The target was an SMI1-KNR4 cell-wall protein from Roseobacteraceae.

Target sequence: MHLTSIKNSYSKRYASEFGEPRGCSERDVTILEQSLGRRLPAAYREYLLWMGNDKHGRLKGSDWFLSDVLENTAALPELLSENEISIDQLDDLFCFFMHQGYMAAWFDLSQTSDDPECFFFSEGNDAEEVEGPKMFSDFLKKELGL

Starting minibinder sequence: RRAREVRQASRLVEALLFQDVDDHPMERDLEALRNMSRIPGYDIDAMIERGRAGGDEERVRLAADFKRRLAEAAAR

Backbone model:
């Protein structure tokens, strides 16, 4: 399991405030993989089963959840192109996090790592540059406030 | 670039006034809104605080006023 330490830390710090996270079913994840035509990295699958439907929890207000990710991924090329960011194989990118259309994080589905390297971009800051690589689990830990 | 910023600032003011978000995303939205709006002398933080403390009618008025000011600033 790739997220055990994060899950333990989360439970200790946030469970009294937010309760148990709402995960997706295995079937929901399989349907998403079928839609993508690709297998998802093991750590990301673990995230979806744990918190992928936790719309009122710690990650509320951003597009982190199963119901968001196809739309996130479809929107990512426009965000990047509008900011003059060129990526060779846009079709391989999976946007697991989007916020208000101006901020996104993604990883490359062609990776074989169980815990993939991910990248981040946000409009409206001074640098406006792609940040990364960072392990998905490390990015998730930080965004959870752990 | 400026047209994109104006669109995104308009989107962000709606989010900040009407959505229930965790403190972390709200802080990011406020920073981005300040940077994208570029309205001289306008206290965005105070406007958002007033709107979130008020009712829906106040939030609607504040959003409309912000968008008018944003359009004026962008036209200069």
């Amino acid at each position: 399991m790739h997220l055990t330490s994060i899950k333990n830390s989360y439970s200790k710090r946030y469970a009294s405030e937010f309760g148990e996270p709402r995960g997706c079913s295995e079937r929901d994840v399989t349907i998403l993989e079928q839609s993508l035509g690709r297998r998802l990295p093991a750590a990301y699958r673990e995230y979806l089963l744990w918190m992928g439907n936790d719309k009122h929890g710690r990650l509320k207000g951003s597009d982190w959840f199963l119901s968001d990710v196809l739309e996130n991924t479809a929107a990512l090329p426009e965000l990047l192109s509008e900011n003059e960011i060129s990526i060779d194989q846009l079709d391989d990118l999976f946007c697991f996090f989007m916020h208000q259309g101006y901020m996104a994080a993604w990883f490359d589905l062609s990776q074989t790592s169980d815990d993939p390297e991910c990248f981040f971009f946000s409009e409206g800051n001074d640098a406006e540059e792609v940040e990364g690589p960072k392990m998905f689990s490390d990015f998730l830990k930080k965004e959870l406030g752990l | 670039r400026r047209a994109r910023e104006v669109r995104q600032a308009s989107r962000l003011v709606e989010a900040l006034l009407f959505q229930d978000v965790d403190d972390h995303p709200m802080e990011r939205d406020l920073e981005a809104l300040r940077n994208m709006s570029r309205i001289p002398g306008y206290d965005i933080d105070a406007m958002i605080e007033r709107g979130r403390a008020g009712g829906d009618e106040e939030r609607v008025r504040l959003a409309a006023d912000f968008k008018r000011r944003l359009a004026e600033a962008a036209a200069r």

All structures and binding changes described here were computed, not measured in the lab.

The first mutant carried D22S, in a loop of the binder, where D22 formed a salt bridge with the target's R58 and lay against its K60. This variant was predicted to keep roughly the affinity of the starting design, which remained the current lead. S22 still rested on K60 but gave up the salt bridge. Elsewhere, the binder's R4 gained a hydrogen bond to the backbone of target E82, and its H24 settled against target E143. Either the charge at position 22 mattered little, or these new contacts made up for it.

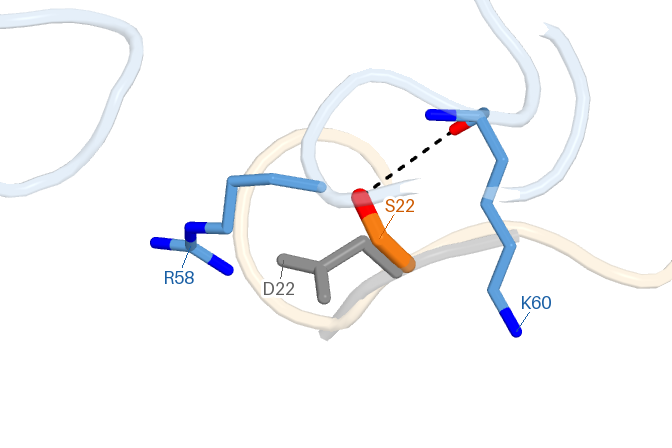
The D22S swap beside target R58 and K60, with the old side chain in gray, the new one in orange and target residues in blue. These views use one predicted model apiece and draw its polar contacts as dashes; the text counts only contacts that most of the models share.

D29N altered the binder's second helix, where D29 hydrogen-bonded to the target's H99 and Y102 and leaned on the H99 side chain. The predicted affinity conferred by D29N trailed that of the current lead by a wide margin, and the swap was dropped. No reliable bound arrangement emerged. Asparagine is almost the same size as aspartate, but it is uncharged and replaces an accepting oxygen with a donating amide nitrogen. This suggested that the two target strand residues needed the carboxylate itself.

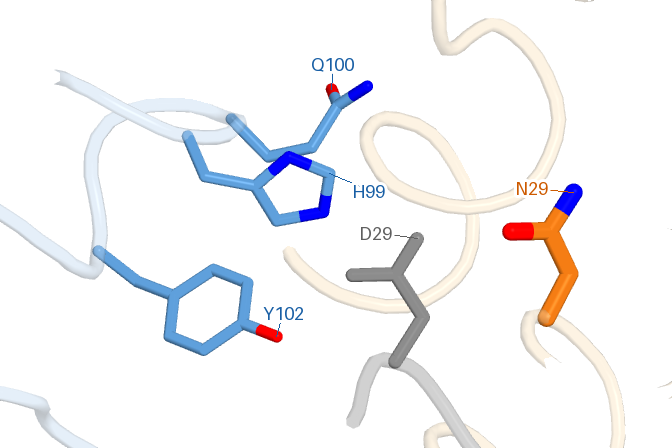
D29N laid onto the earlier design's pose, with target H99, Q100 and Y102.

D29R put a long, positive side chain in place of the same aspartate, the partner of target H99 and Y102. Engineered into the current lead, it was predicted to loosen binding severely and was not kept. Again the binder could not be placed with confidence. Arginine donates hydrogen bonds where aspartate accepts them, and it needs much more room, so both chemistry and size probably counted against it.

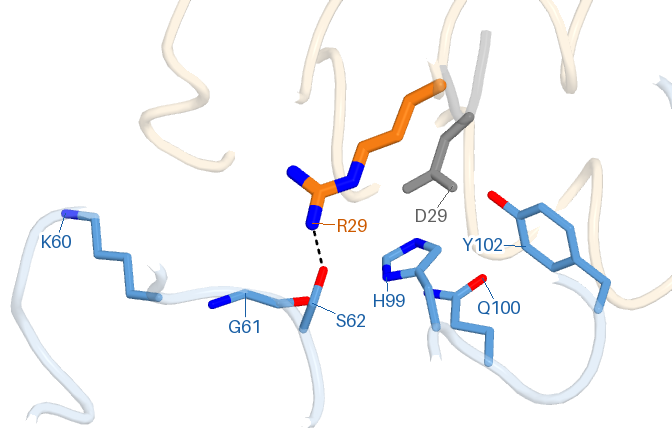
D29R with target K60, G61, S62, H99, Q100 and Y102.

The double mutant D22S/H24I combined the loop serine with a swap in the second helix. In the current lead, D22 paired with target R58 and lay on K60, while H24 only grazed target E143. Together the swaps improved predicted binding, and this mutant became the current lead.

I24 now packed against E143. S22 hydrogen-bonded to the backbone of R58, and its own backbone bonded to that of K60. The neighboring binder residue D23 took over the salt bridge to R58, while binder D20 settled against K60 and binder R11 added a hydrogen bond to target Q100. Because D22S alone had been neutral, the gain probably required the isoleucine, whose branched hydrocarbon could cover the nonpolar stem of the glutamate. H24I was not tried alone, however, so it may have needed the serine too.

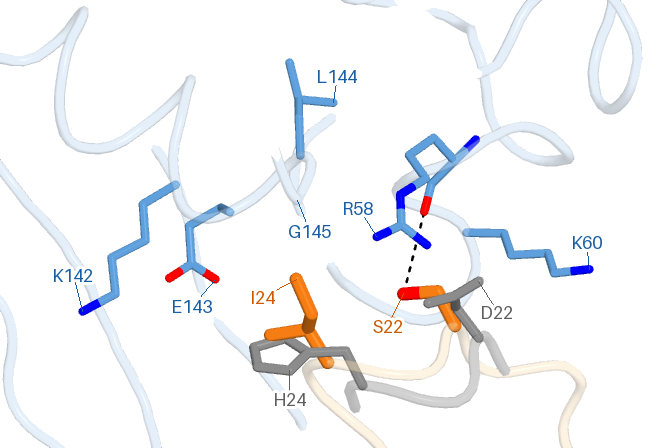
D22S/H24I with target R58, K60 and K142 through G145.

Q8K/D20Y changed the binder's first helix and the loop after it. Q8 had rested against target Y102, and D20 had both packed on target K60 and formed a salt bridge with it. Benchmarked against the current lead, this mutant ranked far lower for predicted binding and was discarded. It had no dependable pose to inspect. Tyrosine would have removed the charge pairing with K60, and lysine would have brought a positive charge up to Y102, but the blame could not be assigned to either swap.

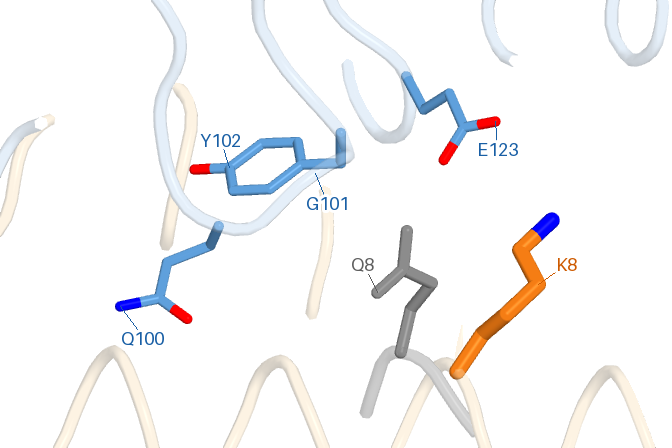
Q8K laid onto the earlier design's pose, with target Q100, G101, Y102 and E123.

D29F introduced an aromatic ring into the second helix. In the current lead, D29 was hydrogen-bonded to and nestled against both target H99 and Y102, with its backbone also bonding to Y102. The D29F variant was predicted to lose much of its affinity and was set aside. Its position on the target was left unresolved. A phenyl ring can stack with histidine or tyrosine in principle, but here it apparently could not replace the carboxylate's hydrogen bonds.

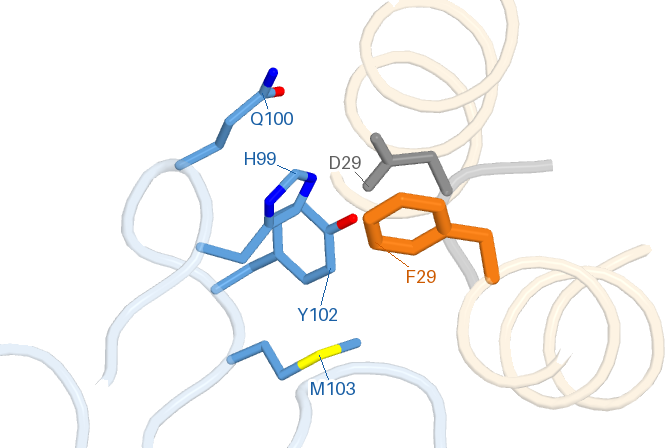
D29F with target H99, Q100, Y102 and M103.

D29E kept the negative charge facing target H99 and Y102 and lengthened the side chain by one carbon. Its expected affinity fell far short of the current lead's, so the aspartate stayed. No trustworthy complex was obtained. Charge alone therefore seemed insufficient: the longer glutamate probably could not put its carboxylate where aspartate did without displacing the helix.

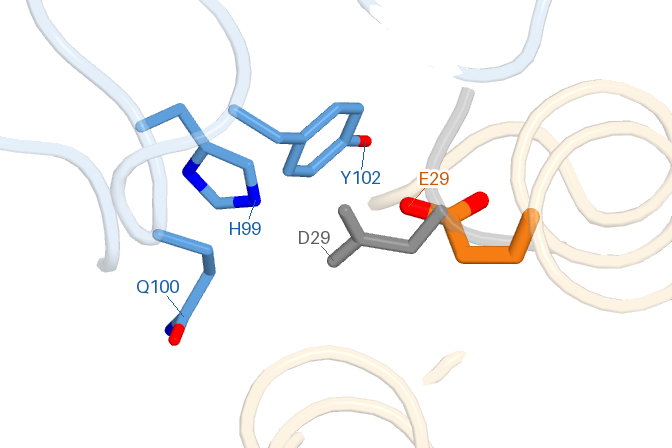
D29E laid onto the earlier design's pose, with target H99, Q100 and Y102.

D29R was then tried in the D22S/H24I background, again replacing the side chain that bonded to target H99 and Y102. Built into the current lead, it greatly weakened modelled binding and was rejected. The binder again found no convincing placement, so the added contacts around target R58 and E143 evidently could not make up for losing D29.

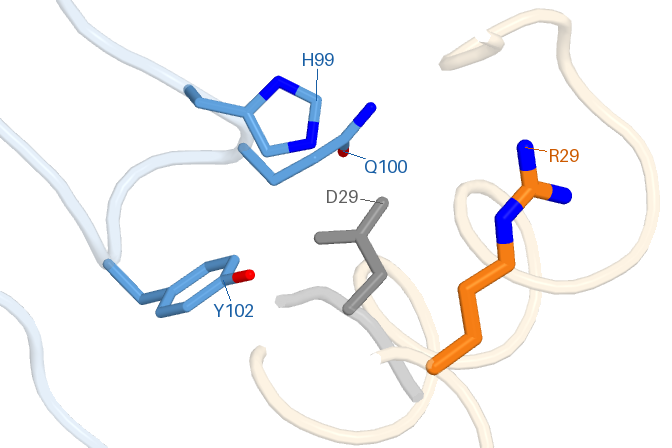
D29R laid onto the earlier design's pose, with target H99, Q100 and Y102.

R11E reversed a charge in the binder's first helix, where R11 lay along target Q100 and hydrogen-bonded to both its side chain and its backbone. The swap did essentially nothing to predicted binding, and the current lead was retained. E11 made no lasting contact with the target. The arginine's interactions thus seemed dispensable, perhaps because other binder residues also engaged Q100. A contact that looks good in a structure need not contribute much to binding.

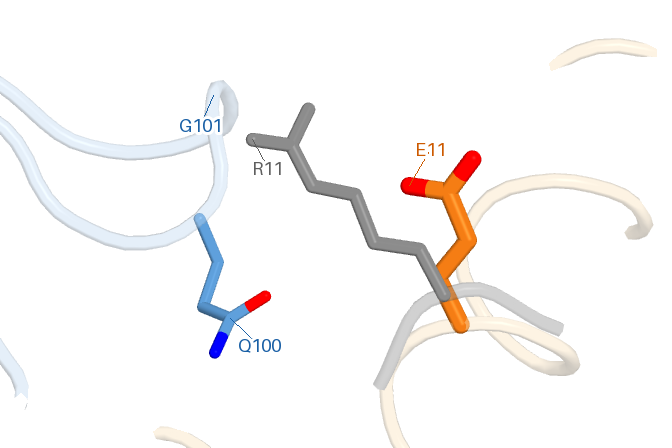
R11E with target Q100 and G101.

D56E lengthened an acidic side chain in the binder's fourth helix, where D56 had no persistent contact with the target. Compared with the current lead, this mutant ranked far higher for predicted binding and took its place. E56 did not engage the target either, and the only new interaction was a hydrogen bond from binder S22 to the side chain of target R58. The contacts did not explain so large a gain. Glutamate generally suits helices better than aspartate, so a steadier binder fold was one possible, untested reason.

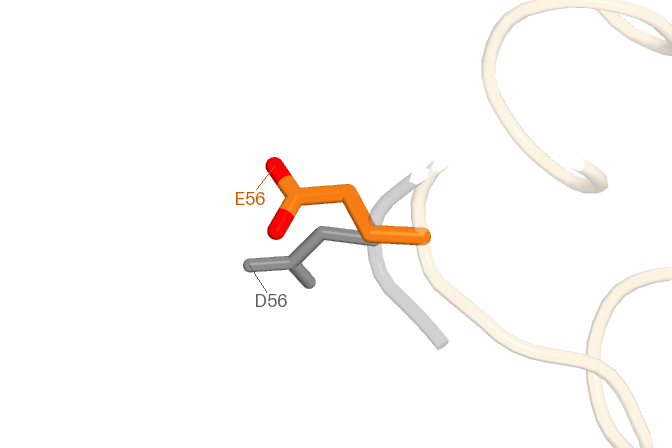
D56E, with no target residue close enough to be drawn.

V21T added a hydroxyl to the binder's loop, where V21 only brushed target K60, G61 and H99. The variant gained predicted affinity and became the current lead. T21 touched the same residues just as lightly, and the salt bridge between binder R1 and target E128 disappeared, so the contacts offered no clear reason for the gain. Threonine keeps valine's branched shape while being more polar, which may have suited a loosely covered position among polar neighbors.

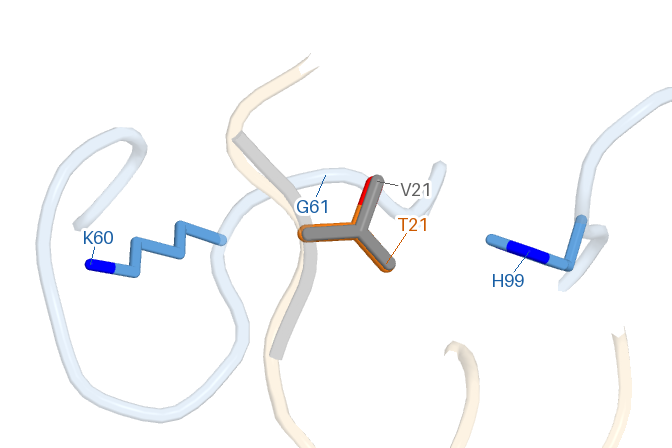
V21T with target K60, G61 and H99.

D29F/E31K changed two residues of the second helix. D29 had held target H99 and Y102, whereas E31 had merely skimmed the target loop of G124, N125 and D126. The computed affinity of this mutant lay far below that of the current lead, and neither swap was carried forward. The binder adopted a different pose, with F29 against the target's D28, I31 and L66, and K31 in a salt bridge with the target's E71. These contacts more likely signaled loss of the original site than discovery of a useful one. D29F had already been very damaging alone, so little could be concluded about E31K.

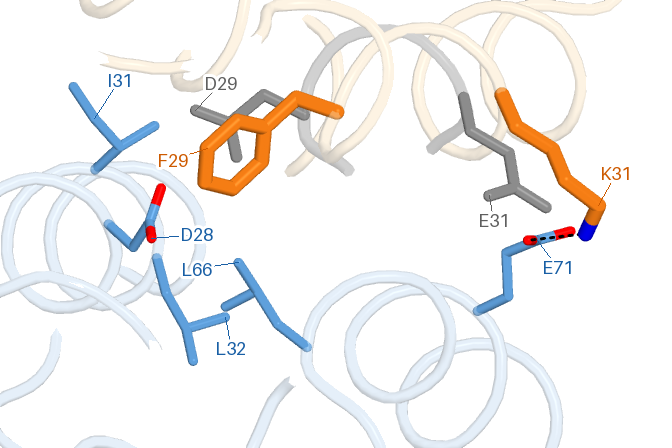
D29F/E31K with the old binder laid onto the new pose, beside target D28, I31, L32, L66 and E71.

R4K exchanged one basic residue for another in the first helix, where R4 packed on target E82 and formed salt bridges with E82 and E123. Introduced into the current lead, it was predicted to preserve binding about as it was, and the lead did not change. K4 kept both salt bridges but lost the packing. This acidic patch appeared to be served by a positive charge on a long side chain, without needing arginine's flat guanidinium group.

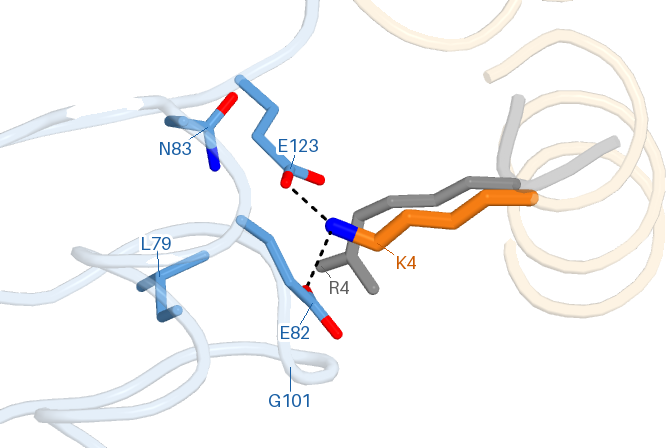
R4K with target L79, E82, N83, G101 and E123.

I24N put a small polar residue in the second helix, where I24 had packed against target E143. The swap sharply reduced predicted binding relative to the current lead and was abandoned. N24 made only glancing contact with target R58, K142 and E143. Nearby, binder S22 lost its hydrogen bond to the R58 side chain, and binder D23 lost its salt bridge. As histidine had also made little contact here in the starting design, the nonpolar isoleucine probably helped seat this whole stretch against the target.

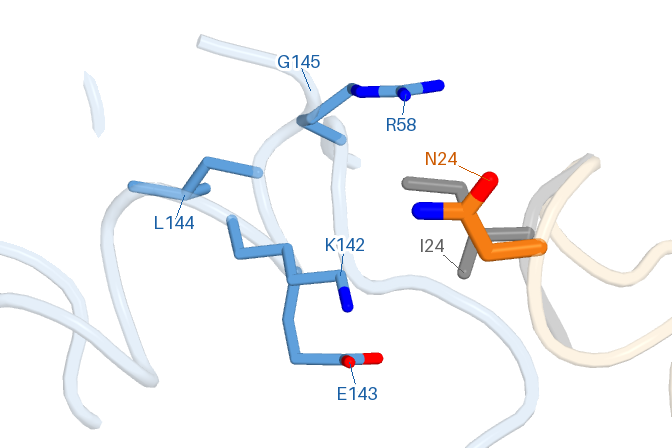
I24N with target R58 and K142 through G145.

D23R reversed the charge of the second-helix residue that formed a salt bridge with target R58. Set against the current lead, it ranked lower for predicted binding and was not adopted. R23 packed on R58 and hydrogen-bonded to the backbone of target E143, but it brought two positive charges close together. Binder S22 also lost its bond to the R58 side chain, and binder Q8 no longer rested on target Y102. Trading attraction for repulsion probably cost more than the new contacts returned.

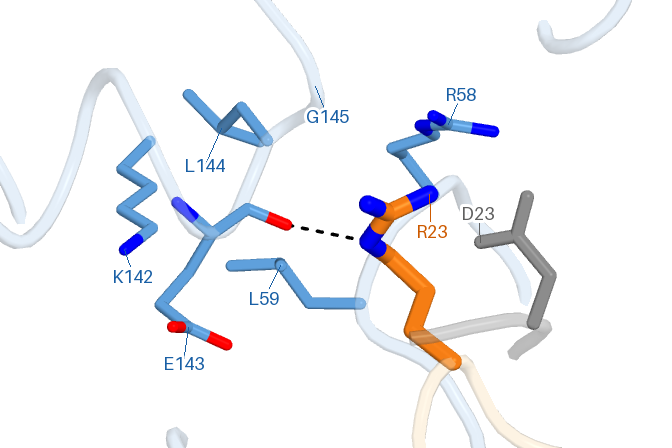
D23R with target R58, L59 and K142 through G145.

A15M enlarged a first-helix residue whose methyl group sat against target Q100. The variant was predicted to suffer a large loss of affinity, and the alanine was kept. M15 still touched Q100, but binder R11 lost its packing and side-chain hydrogen bond there. Binder R4 lost its salt bridge to target E82 and gained a hydrogen bond to N83, while binder I24 gained contact with target R58. Since the R11 contacts had seemed dispensable, their loss was probably a symptom, with the bulky methionine nudging the helix out of its close fit.

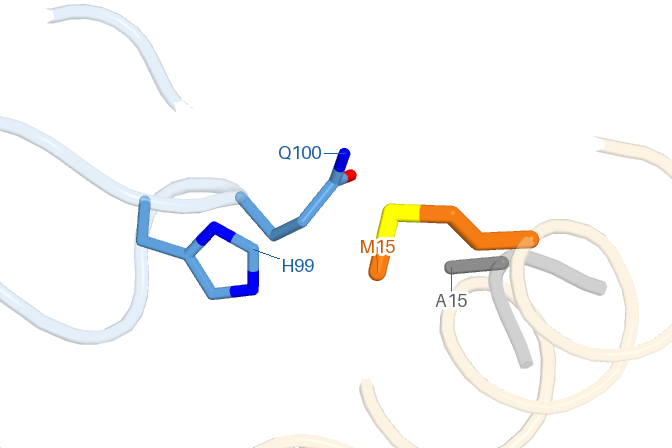
A15M with target H99 and Q100.

The best design overall carried V21T/D22S/H24I/D56E. Its interface was modelled with confidence, and its predicted binding was far better than that of the starting design.

Final sequence: RRAREVRQASRLVEALLFQDTSDIPMERDLEALRNMSRIPGYDIDAMIERGRAGGEEERVRLAADFKRRLAEAAAR

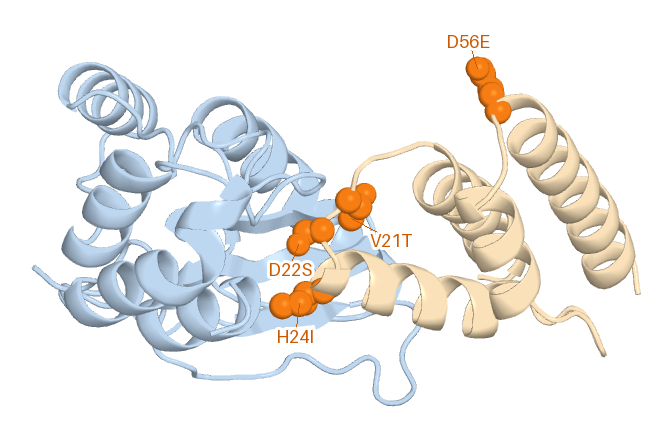
The whole final complex, with the target in pale blue, the binder in pale orange and the side chains that differ from the start as orange spheres.

Above all, the predictions favored aspartate at binder position 29, hydrogen-bonded to target H99 and Y102. Asparagine, glutamate, arginine and phenylalanine all fared very poorly there, suggesting that both the charge and the short reach mattered. They also favored nonpolar isoleucine at 24 against target E143, an acid at 23 opposite R58, and small alanine at 15 against Q100. Serine at 22, bonded to target R58 and K60, worked in company with I24. Threonine at 21 and glutamate at 56 helped for reasons the contacts did not reveal.

Either arginine or lysine served at binder position 4, facing target E82 and E123, and position 11 tolerated a charge reversal. Binder Q8 and D20 were safest left alone, as changing them together was very costly. Binder L12, R28, A32, N35 and M36 also lined the interface but were never varied. The changes to avoid, by these predictions, were replacing D29, adding bulk at 15, putting a small polar residue at 24 and placing a positive charge at 23 beside the target's R58.